A phenylalanine sits between an arginine and an asparagine in a loop of 1,4-alpha-glucan branching enzyme from Alphaproteobacteria, placing an aromatic ring in a largely polar stretch. This protein, possibly one domain of the full enzyme, is our target, and the binder is a 122-residue nanobody.

Target sequence: MSSAHPETDHDRIREWAESHGGRPAKVETEGEGGILRLDFQEPDEDLIEIDWTEFFEIFEDRKLALLLPEGRDSRFNKFVSRD

Starting nanobody: QVQLQESGGGLVQAGGSLRLSCAASGSISSFDSMGWYRQAPGKEREFVATIDSDGFTYYADSVKGRFTISRDNAKNTVYLQMNSLKPEDTAVYYCAVGRGGLGYYRKDYKYWGQGTQVTVSS

Co-folded model of the target and the binder:
């Protein structure tokens, strides 16, 4: 059974994303700030690329963590609340 | 273009088990992920489980420990073993394929099956 860990360290998140070809992005919403995503350069009309500064501002404002795969070469990621 | 065919749905008593299958045909990359969503009447379609080509799996909290996703890459087929079924698992279950190994989010899945009904009676 696969496992994932919640990551909150900004450098680790950026390094993981860039090593898998991911870039910081968001999806526009009717609410504030949009929904954070990582863009792996698949065609997707809804993604708006942002820089890491804006990404981590939203990440911290919403108290998020990023679930990342453990011990696997996978692009799986999911934003969750730190709770 | 990818076509998906679900099978294995049905009526089962609470506590019982069902195994869903979904065969994919057409052009499927070894990097594509496969997953299951479900939709109960009057509710939005919700994530159940996903599996990528390398075997990484992720489950919704509501099914963790009871459902097992698996895949046969040679047959381009994904399975969902559903154990300890509860009435709240009643839904139409949809198979989906996501391109490029993308993860959890519903928009990552561009191809969807027609759905198979699962009904769990108390």
């Amino acid at each position: 059974m696969s496992s994932a860990h919640p990551e909150t360290d900004h450098d680790r998140i950026r390094e993981w994303a860039e090593s898998h070809g991911g870039r910081p992005a968001k999806v526009e919403t009717e609410g504030e700030g949009g929904i954070l995503r990582l863009d792996f350069q698949e065609p997707d009309e809804d993604l708006i690329e942002i820089d890491w500064t804006e990404f981590f501002e939203i990440f911290e404002d919403r108290k998020l963590a990023l679930l990342l795969p453990e011990g696997r070469d996978s692009r799986f990621n999911k934003f969750v609340s730190r709770d | 273009q990818v076509q998906l065919q679900e099978s294995g749905g049905g009526l089962v008593q609470a506590g019982g088990s069902l195994r869903l299958s979904c065969a994919a045909s057409g052009s499927i990359s070894s990097f594509d992920s496969m997953g299951w969503y479900r939709q109960a009447p009057g509710k939005e379609r919700e994530f159940v489980a996903t599996i990528d080509s390398d075997g990484f799996t992720y489950y919704a909290d509501s099914v963790k420990g009871r459902f097992t996703i698996s895949r046969d890459n040679a047959k381009n087929t994904v399975y969902l073993q559903m154990n300890s079924l509860k009435p709240e698992d009643t839904a139409v279950y949809y198979c989906a394929v996501g391109r490029g190994g993308l993860g959890y989010y519903r928009k990552d899945y561009k191809y969807w099956g027609q759905g198979t009904q699962v009904t769990v009676s108390s």

All structures and binding outcomes here are computer predictions rather than measurements. Residues are numbered sequentially along each chain, with no antibody numbering scheme, and CDR1, CDR2 and CDR3 are the nanobody's variable loops. Each variant is compared with the parent sequence, the best design so far. We begin with a nanobody that the model cannot place reliably on the target.

## Variant 1: position 100

With alanine in place of Gly100 in CDR3, the modelled interaction gets much stronger. The nanobody now has a well-defined pose, in which Ala100 makes a backbone hydrogen bond to target Gln41 and rests against Gln41 and Arg75. Alanine adds a methyl group and restricts the backbone, which may help the loop settle. This becomes the parent sequence.

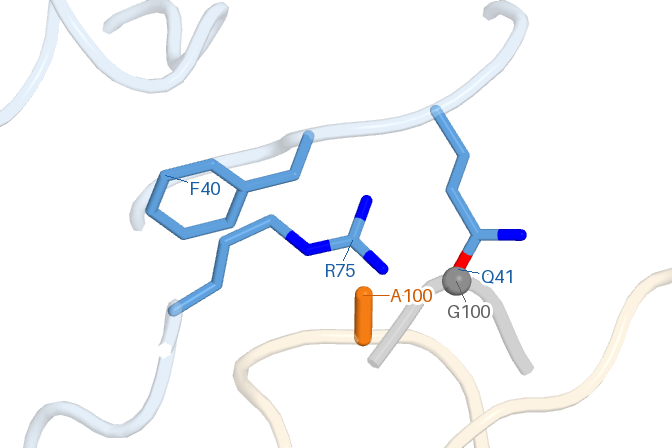
Alanine in place of Gly100 near target Phe40, Gln41 and Arg75, with the old residue gray, the new one orange and the target's residues blue. Here and below, any dashes link polar atoms that lie close in one sampled model; the text follows the consensus of the predictions, so the two can differ.

## Variant 2: position 99

Leucine in place of Arg99 in CDR3 makes the modelled interaction much weaker. Arginine forms a salt bridge with target Asp39, lies against Gln41 and hydrogen-bonds to the backbone of Glu42. Leucine keeps no lasting contact, so this acidic patch appears to need a long, positive partner. Other contacts rearrange too: the nanobody's Thr50 reaches target Phe76, for example, while its Asp32 loses a salt bridge with target Arg75.

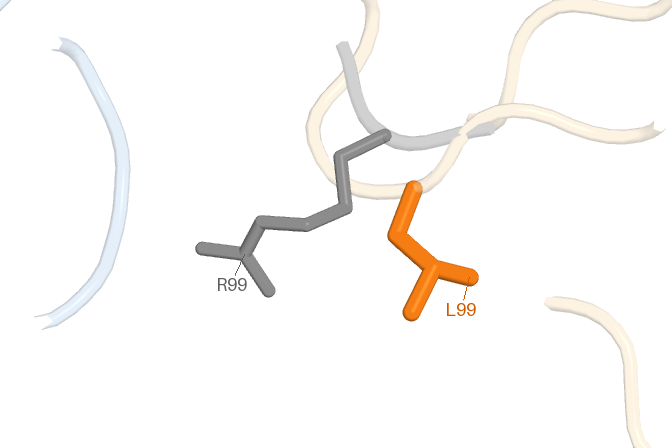
Leucine in place of Arg99, with no target residue near enough to be drawn.

## Variant 3: position 101

Arginine in place of Gly101 in CDR3 weakens the modelled interaction sharply. Glycine's backbone hydrogen bond to target Asn77 gives way to hydrogen bonds along the target loop from Asp73 to Phe76. Meanwhile, the nanobody's Ser30, Asp32 and Thr57 lose polar contacts with target Gln41, Arg75 and Ser2, respectively. The new bonds may come at the cost of the fit elsewhere.

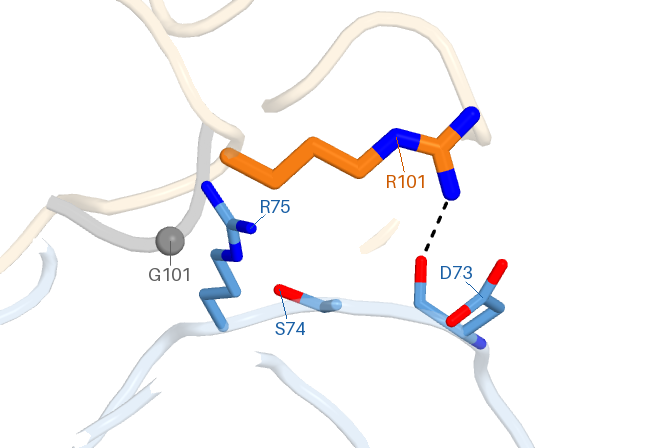
Arginine in place of Gly101, with target Asp73, Ser74 and Arg75.

## Variant 4: position 54

The modelled interaction gets stronger with serine in place of Asp54 in CDR2. Serine keeps the backbone hydrogen bond to target Arg72 and also nestles against Ser74. A neutral side chain may be easier to accommodate beside target Asp73 than another negative charge. Ser54 joins Ala100 in the parent sequence.

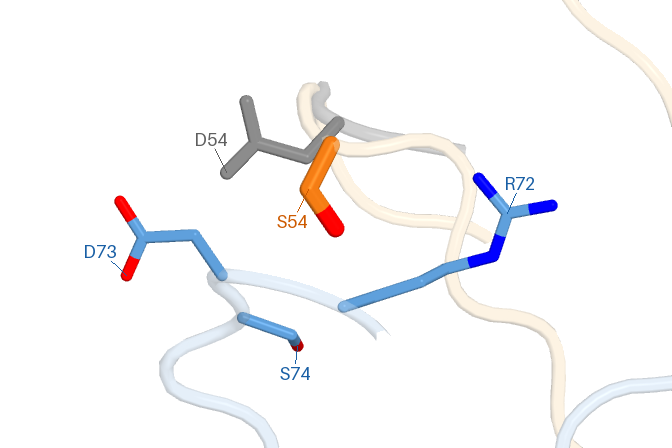
Serine in place of Asp54, with target Arg72, Asp73 and Ser74.

## Variant 5: position 56

Threonine in place of Phe56 in CDR2 leaves the modelled interaction far weaker, and the pose becomes uncertain. The phenylalanine ring fits among target Ser2, Ser3, Pro69, Arg72, Ser74 and Phe76, where the start of the chain meets a later loop. Threonine is probably too small and polar to fill that space.

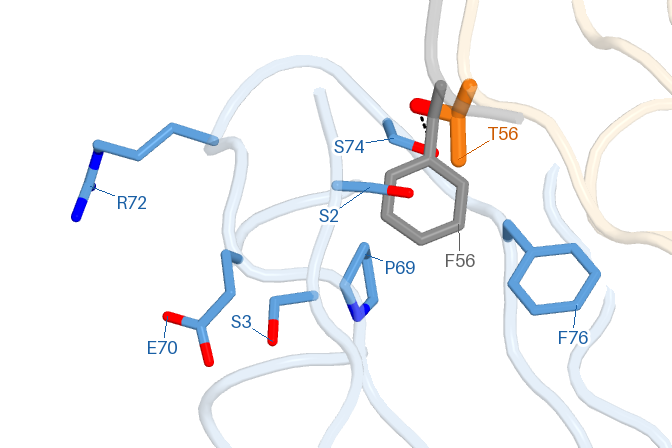
Threonine in place of Phe56, with target Ser2, Ser3, Pro69, Arg72, Ser74 and Phe76.

## Variant 6: positions 57, 58 and 101

This variant has aspartate in place of Thr57 and asparagine in place of Tyr58, both in CDR2, plus serine in place of Gly101. The modelled interaction gets weaker. Asp57 still hydrogen-bonds to target Ser2, and Ser101 keeps the backbone bond to target Asn77 while touching Phe40.

The visible loss is at position 58. Tyrosine lies against target Leu67, Phe76 and Lys78 and hydrogen-bonds to the lysine, whereas asparagine reaches only Phe76. That is a plausible cause, although this variant cannot separate the substitutions.

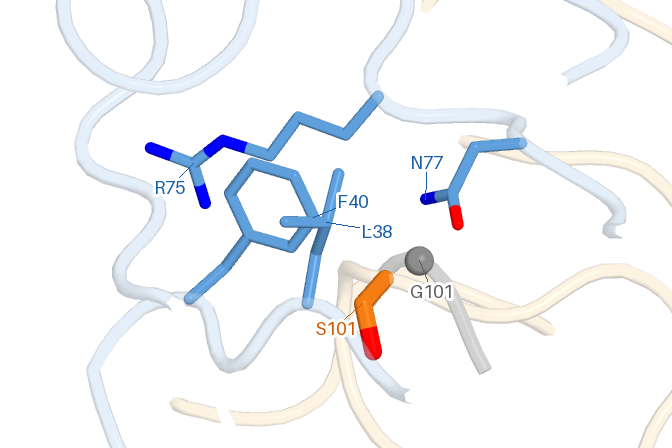
Serine in place of Gly101, with target Leu38, Phe40, Arg75 and Asn77.

## Variant 7: position 52

With asparagine in place of Asp52 in CDR2, the modelled interaction becomes much weaker and no dependable pose remains. Aspartate hydrogen-bonds to target Ser74. Asparagine has nearly the same shape but lacks the charge and exchanges an accepting oxygen for a donating group. The carboxylate itself therefore seems to matter, perhaps because this target loop is rich in arginine.

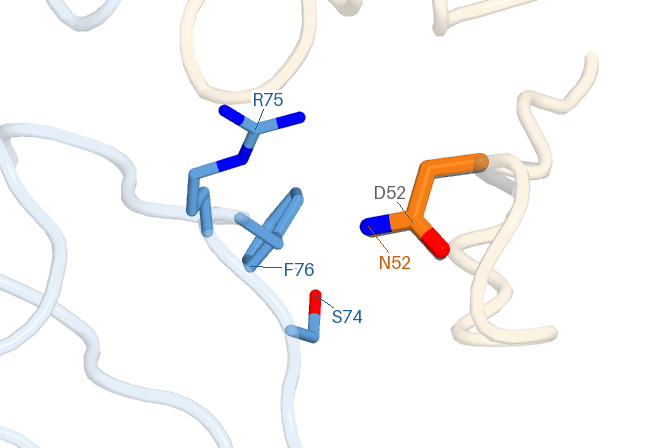
Asparagine in place of Asp52, laid onto the parent's pose beside target Ser74, Arg75 and Phe76.

## Variant 8: positions 57, 99 and 105

Isoleucine in place of Thr57, tyrosine in place of Arg99 and tryptophan in place of Tyr105 in CDR3 together weaken the modelled interaction. Ile57 has no hydroxyl and holds target Ser2 only through its backbone. Trp105 touches target Ile35 as well as Arg37, but gives up tyrosine's hydrogen bond to the backbone of Phe79. Tyr99, like leucine before it, finds no stable partner. The lost salt bridge to target Asp39 is a likely contributor.

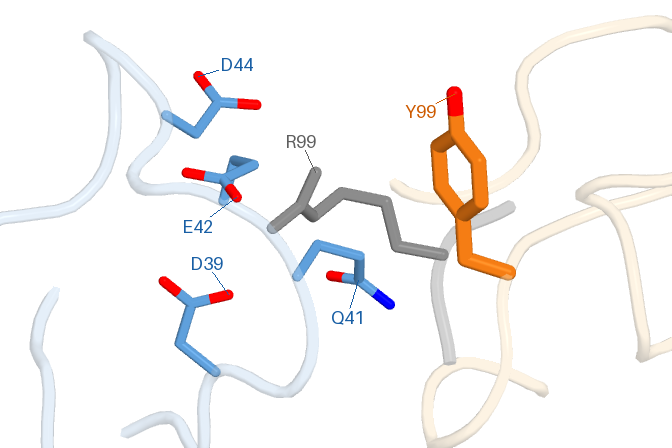
Tyrosine in place of Arg99, with target Asp39, Gln41, Glu42 and Asp44.

## Variant 9: position 104

Asparagine in place of Tyr104 in CDR3 leaves the modelled interaction essentially unchanged. Both residues rest against target Lys78, but only tyrosine hydrogen-bonds to it. Neither that bond nor the ring seems essential, and the parent sequence is kept.

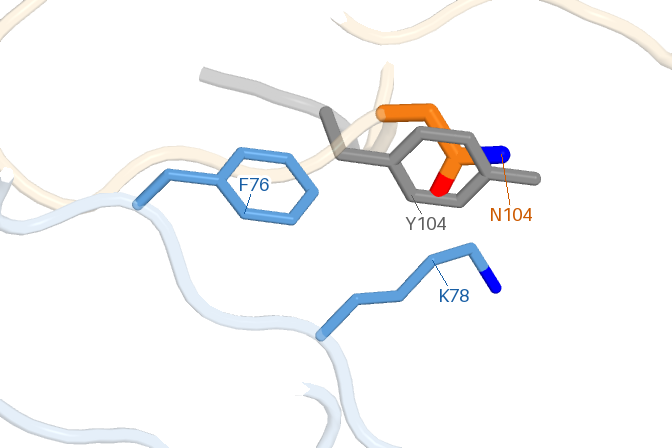
Asparagine in place of Tyr104, with target Phe76 and Lys78.

## Variant 10: positions 55, 58 and 104

With alanine in place of Gly55 in CDR2, isoleucine in place of Tyr58 and aspartate in place of Tyr104, the modelled interaction gets weaker. Position 55 only grazes the target either way. Asp104 gains a salt bridge with target Lys78, while Ile58 keeps target Phe76 but loses Leu67 and Lys78. The shortened reach at position 58 may outweigh the new charge pair.

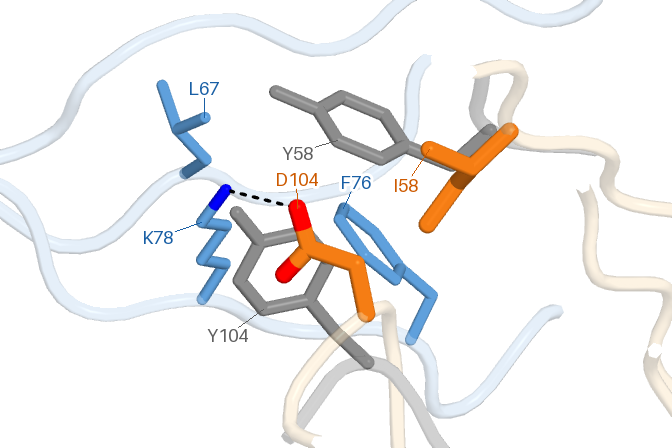
Isoleucine in place of Tyr58 and aspartate in place of Tyr104, with target Leu67, Phe76 and Lys78.

## Variant 11: position 102

Serine in place of Leu102 in CDR3 strengthens the modelled interaction. Leucine leans on target Arg37, whereas serine has no persistent contact, and the nanobody's Thr50 now touches target Phe76. These contacts do not readily explain the gain, though a small polar residue might suit the charged surroundings better. Ser102 is carried forward.

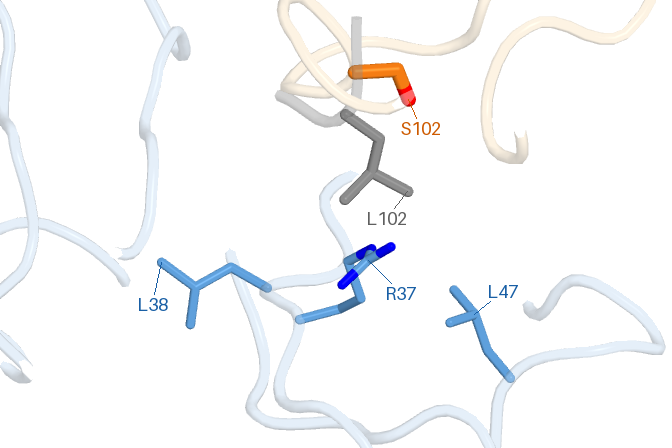
Serine in place of Leu102, with target Arg37, Leu38 and Leu47.

## Variant 12: positions 54, 55 and 56

Here CDR2 carries aspartate in place of Ser54, proline in place of Gly55 and tyrosine in place of Phe56, and the modelled interaction gets weaker. Asp54 forms a salt bridge with target Arg72, and Pro55 makes a backbone hydrogen bond to it. However, Tyr56 lacks phenylalanine's contacts with target Ser2 and Ser3, and the nanobody's Thr57 no longer bonds to Ser2. Losing hold of the start of the target chain may account for the decline, but no single substitution can be blamed.

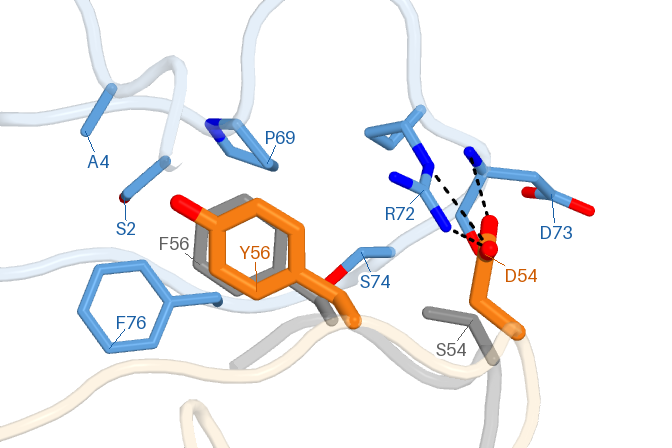
Aspartate in place of Ser54 and tyrosine in place of Phe56, with target Ser2, Pro69, Arg72, Asp73, Ser74 and Phe76.

## Variant 13: position 101

The modelled interaction stays about the same with valine in place of Gly101. In the current parent sequence, glycine only brushes target Phe40, Arg75 and Asn77, and valine is similarly loose near Phe40, Glu42 and Arg75. There seems to be room for a side chain, but little reward for it.

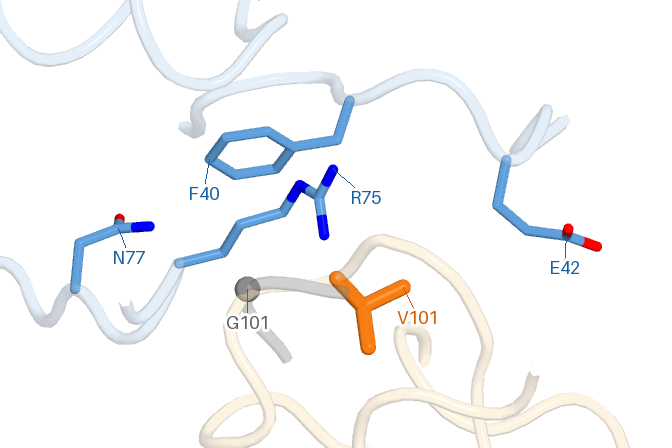
Valine in place of Gly101, with target Phe40, Glu42, Arg75 and Asn77.

## Variant 14: position 54

Glutamine in place of Ser54 makes no appreciable difference to the modelled interaction. The backbone hydrogen bond to target Arg72 persists, and the side chain rests on Asp73 instead of Ser74. This suggests that serine's earlier advantage comes more from neutrality than from small size. Serine stays.

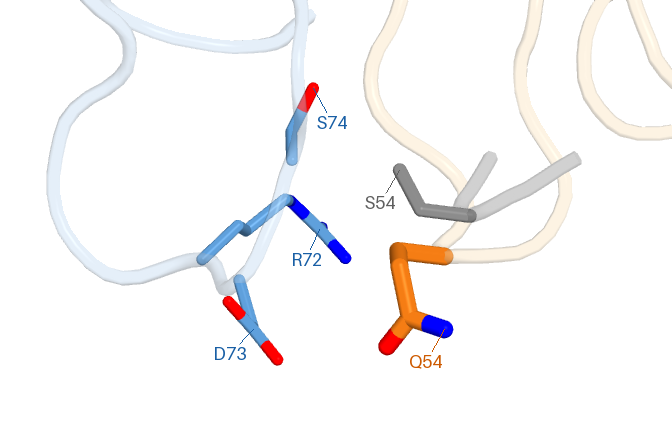
Glutamine in place of Ser54, with target Arg72, Asp73 and Ser74.

## Variant 15: position 101

With methionine in place of Gly101, the modelled interaction holds steady. Like valine, it only skims target Phe40, Glu42 and Arg75. Since a long side chain is tolerated, arginine's earlier penalty may reflect its charge or hydrogen bonding, although it was tried in a different parent sequence. Glycine is retained.

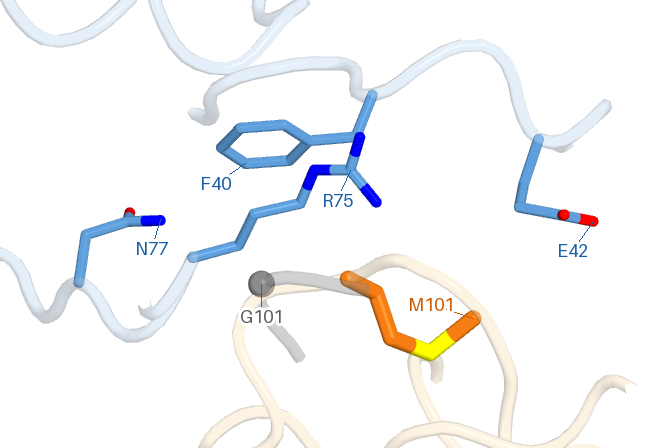
Methionine in place of Gly101, with target Phe40, Glu42, Arg75 and Asn77.

## Variant 16: position 30

Aspartate in place of Ser30 in CDR1 leaves the modelled interaction much as it was. Either residue bonds to target Gln41 through its backbone, which may explain why the side chain matters little. A new salt bridge between the nanobody's Lys110 and target Asp46 brings no evident benefit, and Ser30 remains.

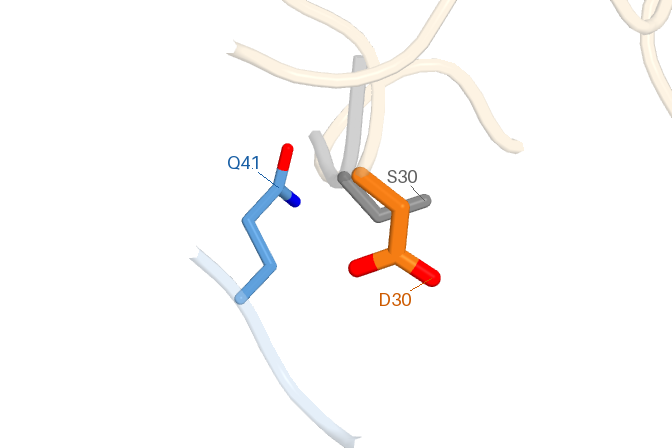
Aspartate in place of Ser30, with target Gln41.

## Variant 17: positions 100, 104 and 106

Phenylalanine in place of Ala100, aspartate in place of Tyr104 and glutamate in place of Arg106, all in CDR3, make the modelled interaction stronger. Phe100 keeps the backbone bond to target Gln41 and lies against both Gln41 and Arg75, where this parent's alanine rests only on Arg75. Asp104 adds a salt bridge with target Lys78, this time with the nanobody's Tyr58 intact. Position 106 has no lasting contact before or after.

Elsewhere, the nanobody's Arg99 reaches target Asp44 and its Gly101 regains the bond to Asn77, while Thr50 and Tyr105 let go of target Phe76 and Phe79, respectively. Better packing and charge pairing may both contribute, but the credit belongs to the set. All three substitutions enter the parent sequence.

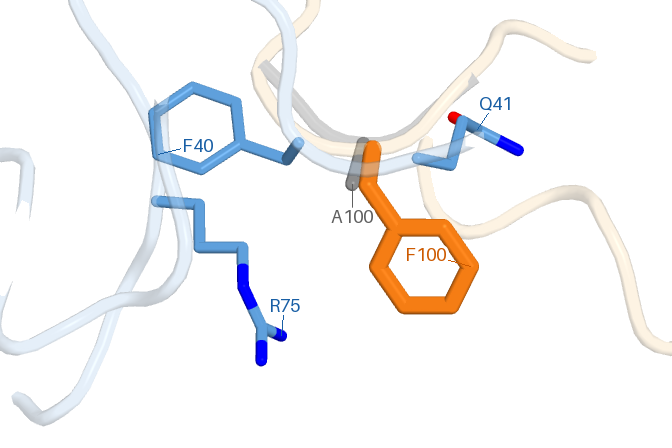
Phenylalanine in place of Ala100, with target Phe40, Gln41 and Arg75.

## Variant 18: positions 52, 55 and 108

With asparagine in place of Asp52, arginine in place of Gly55 and serine in place of Asp108 in CDR3, the modelled interaction gets far weaker and the pose is no longer reliable. In the parent sequence, Asp52 bonds to target Ser74, Gly55 lies near target Arg72, and Asp108 forms a salt bridge with target Arg37. Every substitution makes the nanobody more positive near a target arginine. Yet Asn52 alone had a similar effect earlier, so the other two cannot be judged.

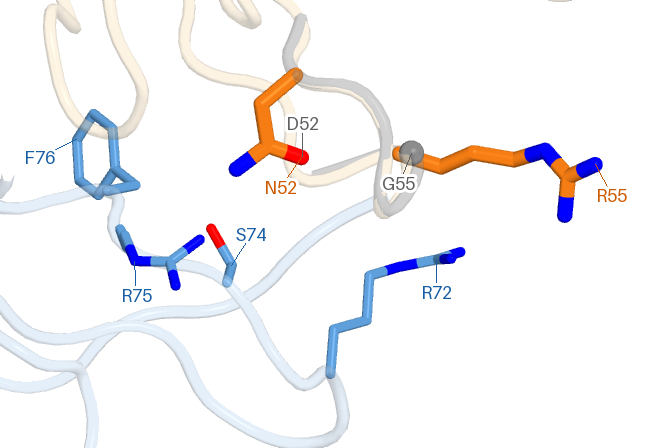
Asparagine in place of Asp52 and arginine in place of Gly55, laid onto the parent's pose beside target Arg72, Ser74, Arg75 and Phe76.

## Variant 19: position 58

Leucine in place of Tyr58 weakens the modelled interaction. It touches target Phe76 but misses Leu67 and Lys78, just as asparagine and isoleucine do. The nanobody's Phe100 also stops packing against target Gln41, and its Gly101 loses the bond to Asn77. With the position now tested alone, we can infer that a hydrophobic side chain is not enough: tyrosine's reach, ring or hydroxyl adds something.

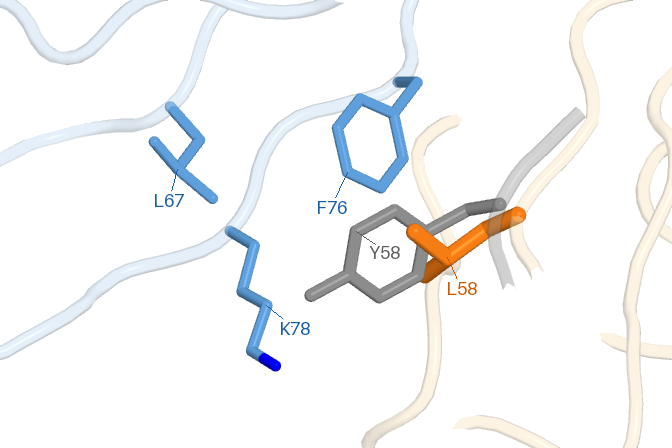
Leucine in place of Tyr58, with target Leu67, Phe76 and Lys78.

## The resulting design

The best design overall is variant 17, which differs from the start by Ser54, Phe100, Ser102, Asp104 and Glu106. Its modelled interaction is far stronger than the starting nanobody's, and its interface is predicted with confidence.

Final nanobody: QVQLQESGGGLVQAGGSLRLSCAASGSISSFDSMGWYRQAPGKEREFVATIDSSGFTYYADSVKGRFTISRDNAKNTVYLQMNSLKPEDTAVYYCAVGRFGSGDYEKDYKYWGQGTQVTVSS

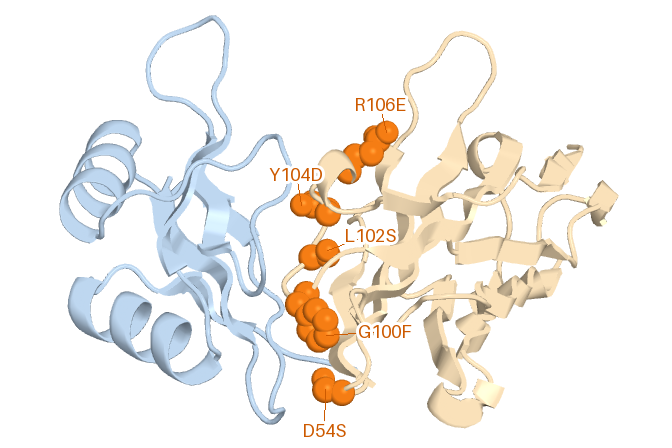
The whole final complex, with the target pale blue, the nanobody pale orange and the side chains that differ from the start as orange spheres.

## What this target wants

The predictions favor a CDR2 that brings two aromatic residues against target Phe76. Phe56 fills the space beside target Pro69 and the start of the chain, while Tyr58 extends to target Leu67 and Lys78. Around them, the favored residues are aspartate at position 52, bonding to target Ser74, and a neutral polar side chain at 54. The nanobody's Thr57 holds target Ser2, though it is never tested alone.

In CDR3, the predictions favor arginine at 99 facing target Asp39 and Asp44, a nonpolar side chain at 100 beside target Gln41 and Arg75, and serine over leucine at 102. The best design also pairs its Asp104 with target Lys78, Asp108 with Arg37 and Lys110 with Asp44, although the individual value of these salt bridges is untested. Nanobody positions 30, 101 and 104 tolerate some variety.

The changes to avoid, by these predictions, are shrinking the aromatic residues at 56 and 58, removing the charge at 52 or 99, and putting arginine at 101. A new hydrogen bond or salt bridge is no assurance of a stronger modelled interaction, especially when existing contacts are lost along with it.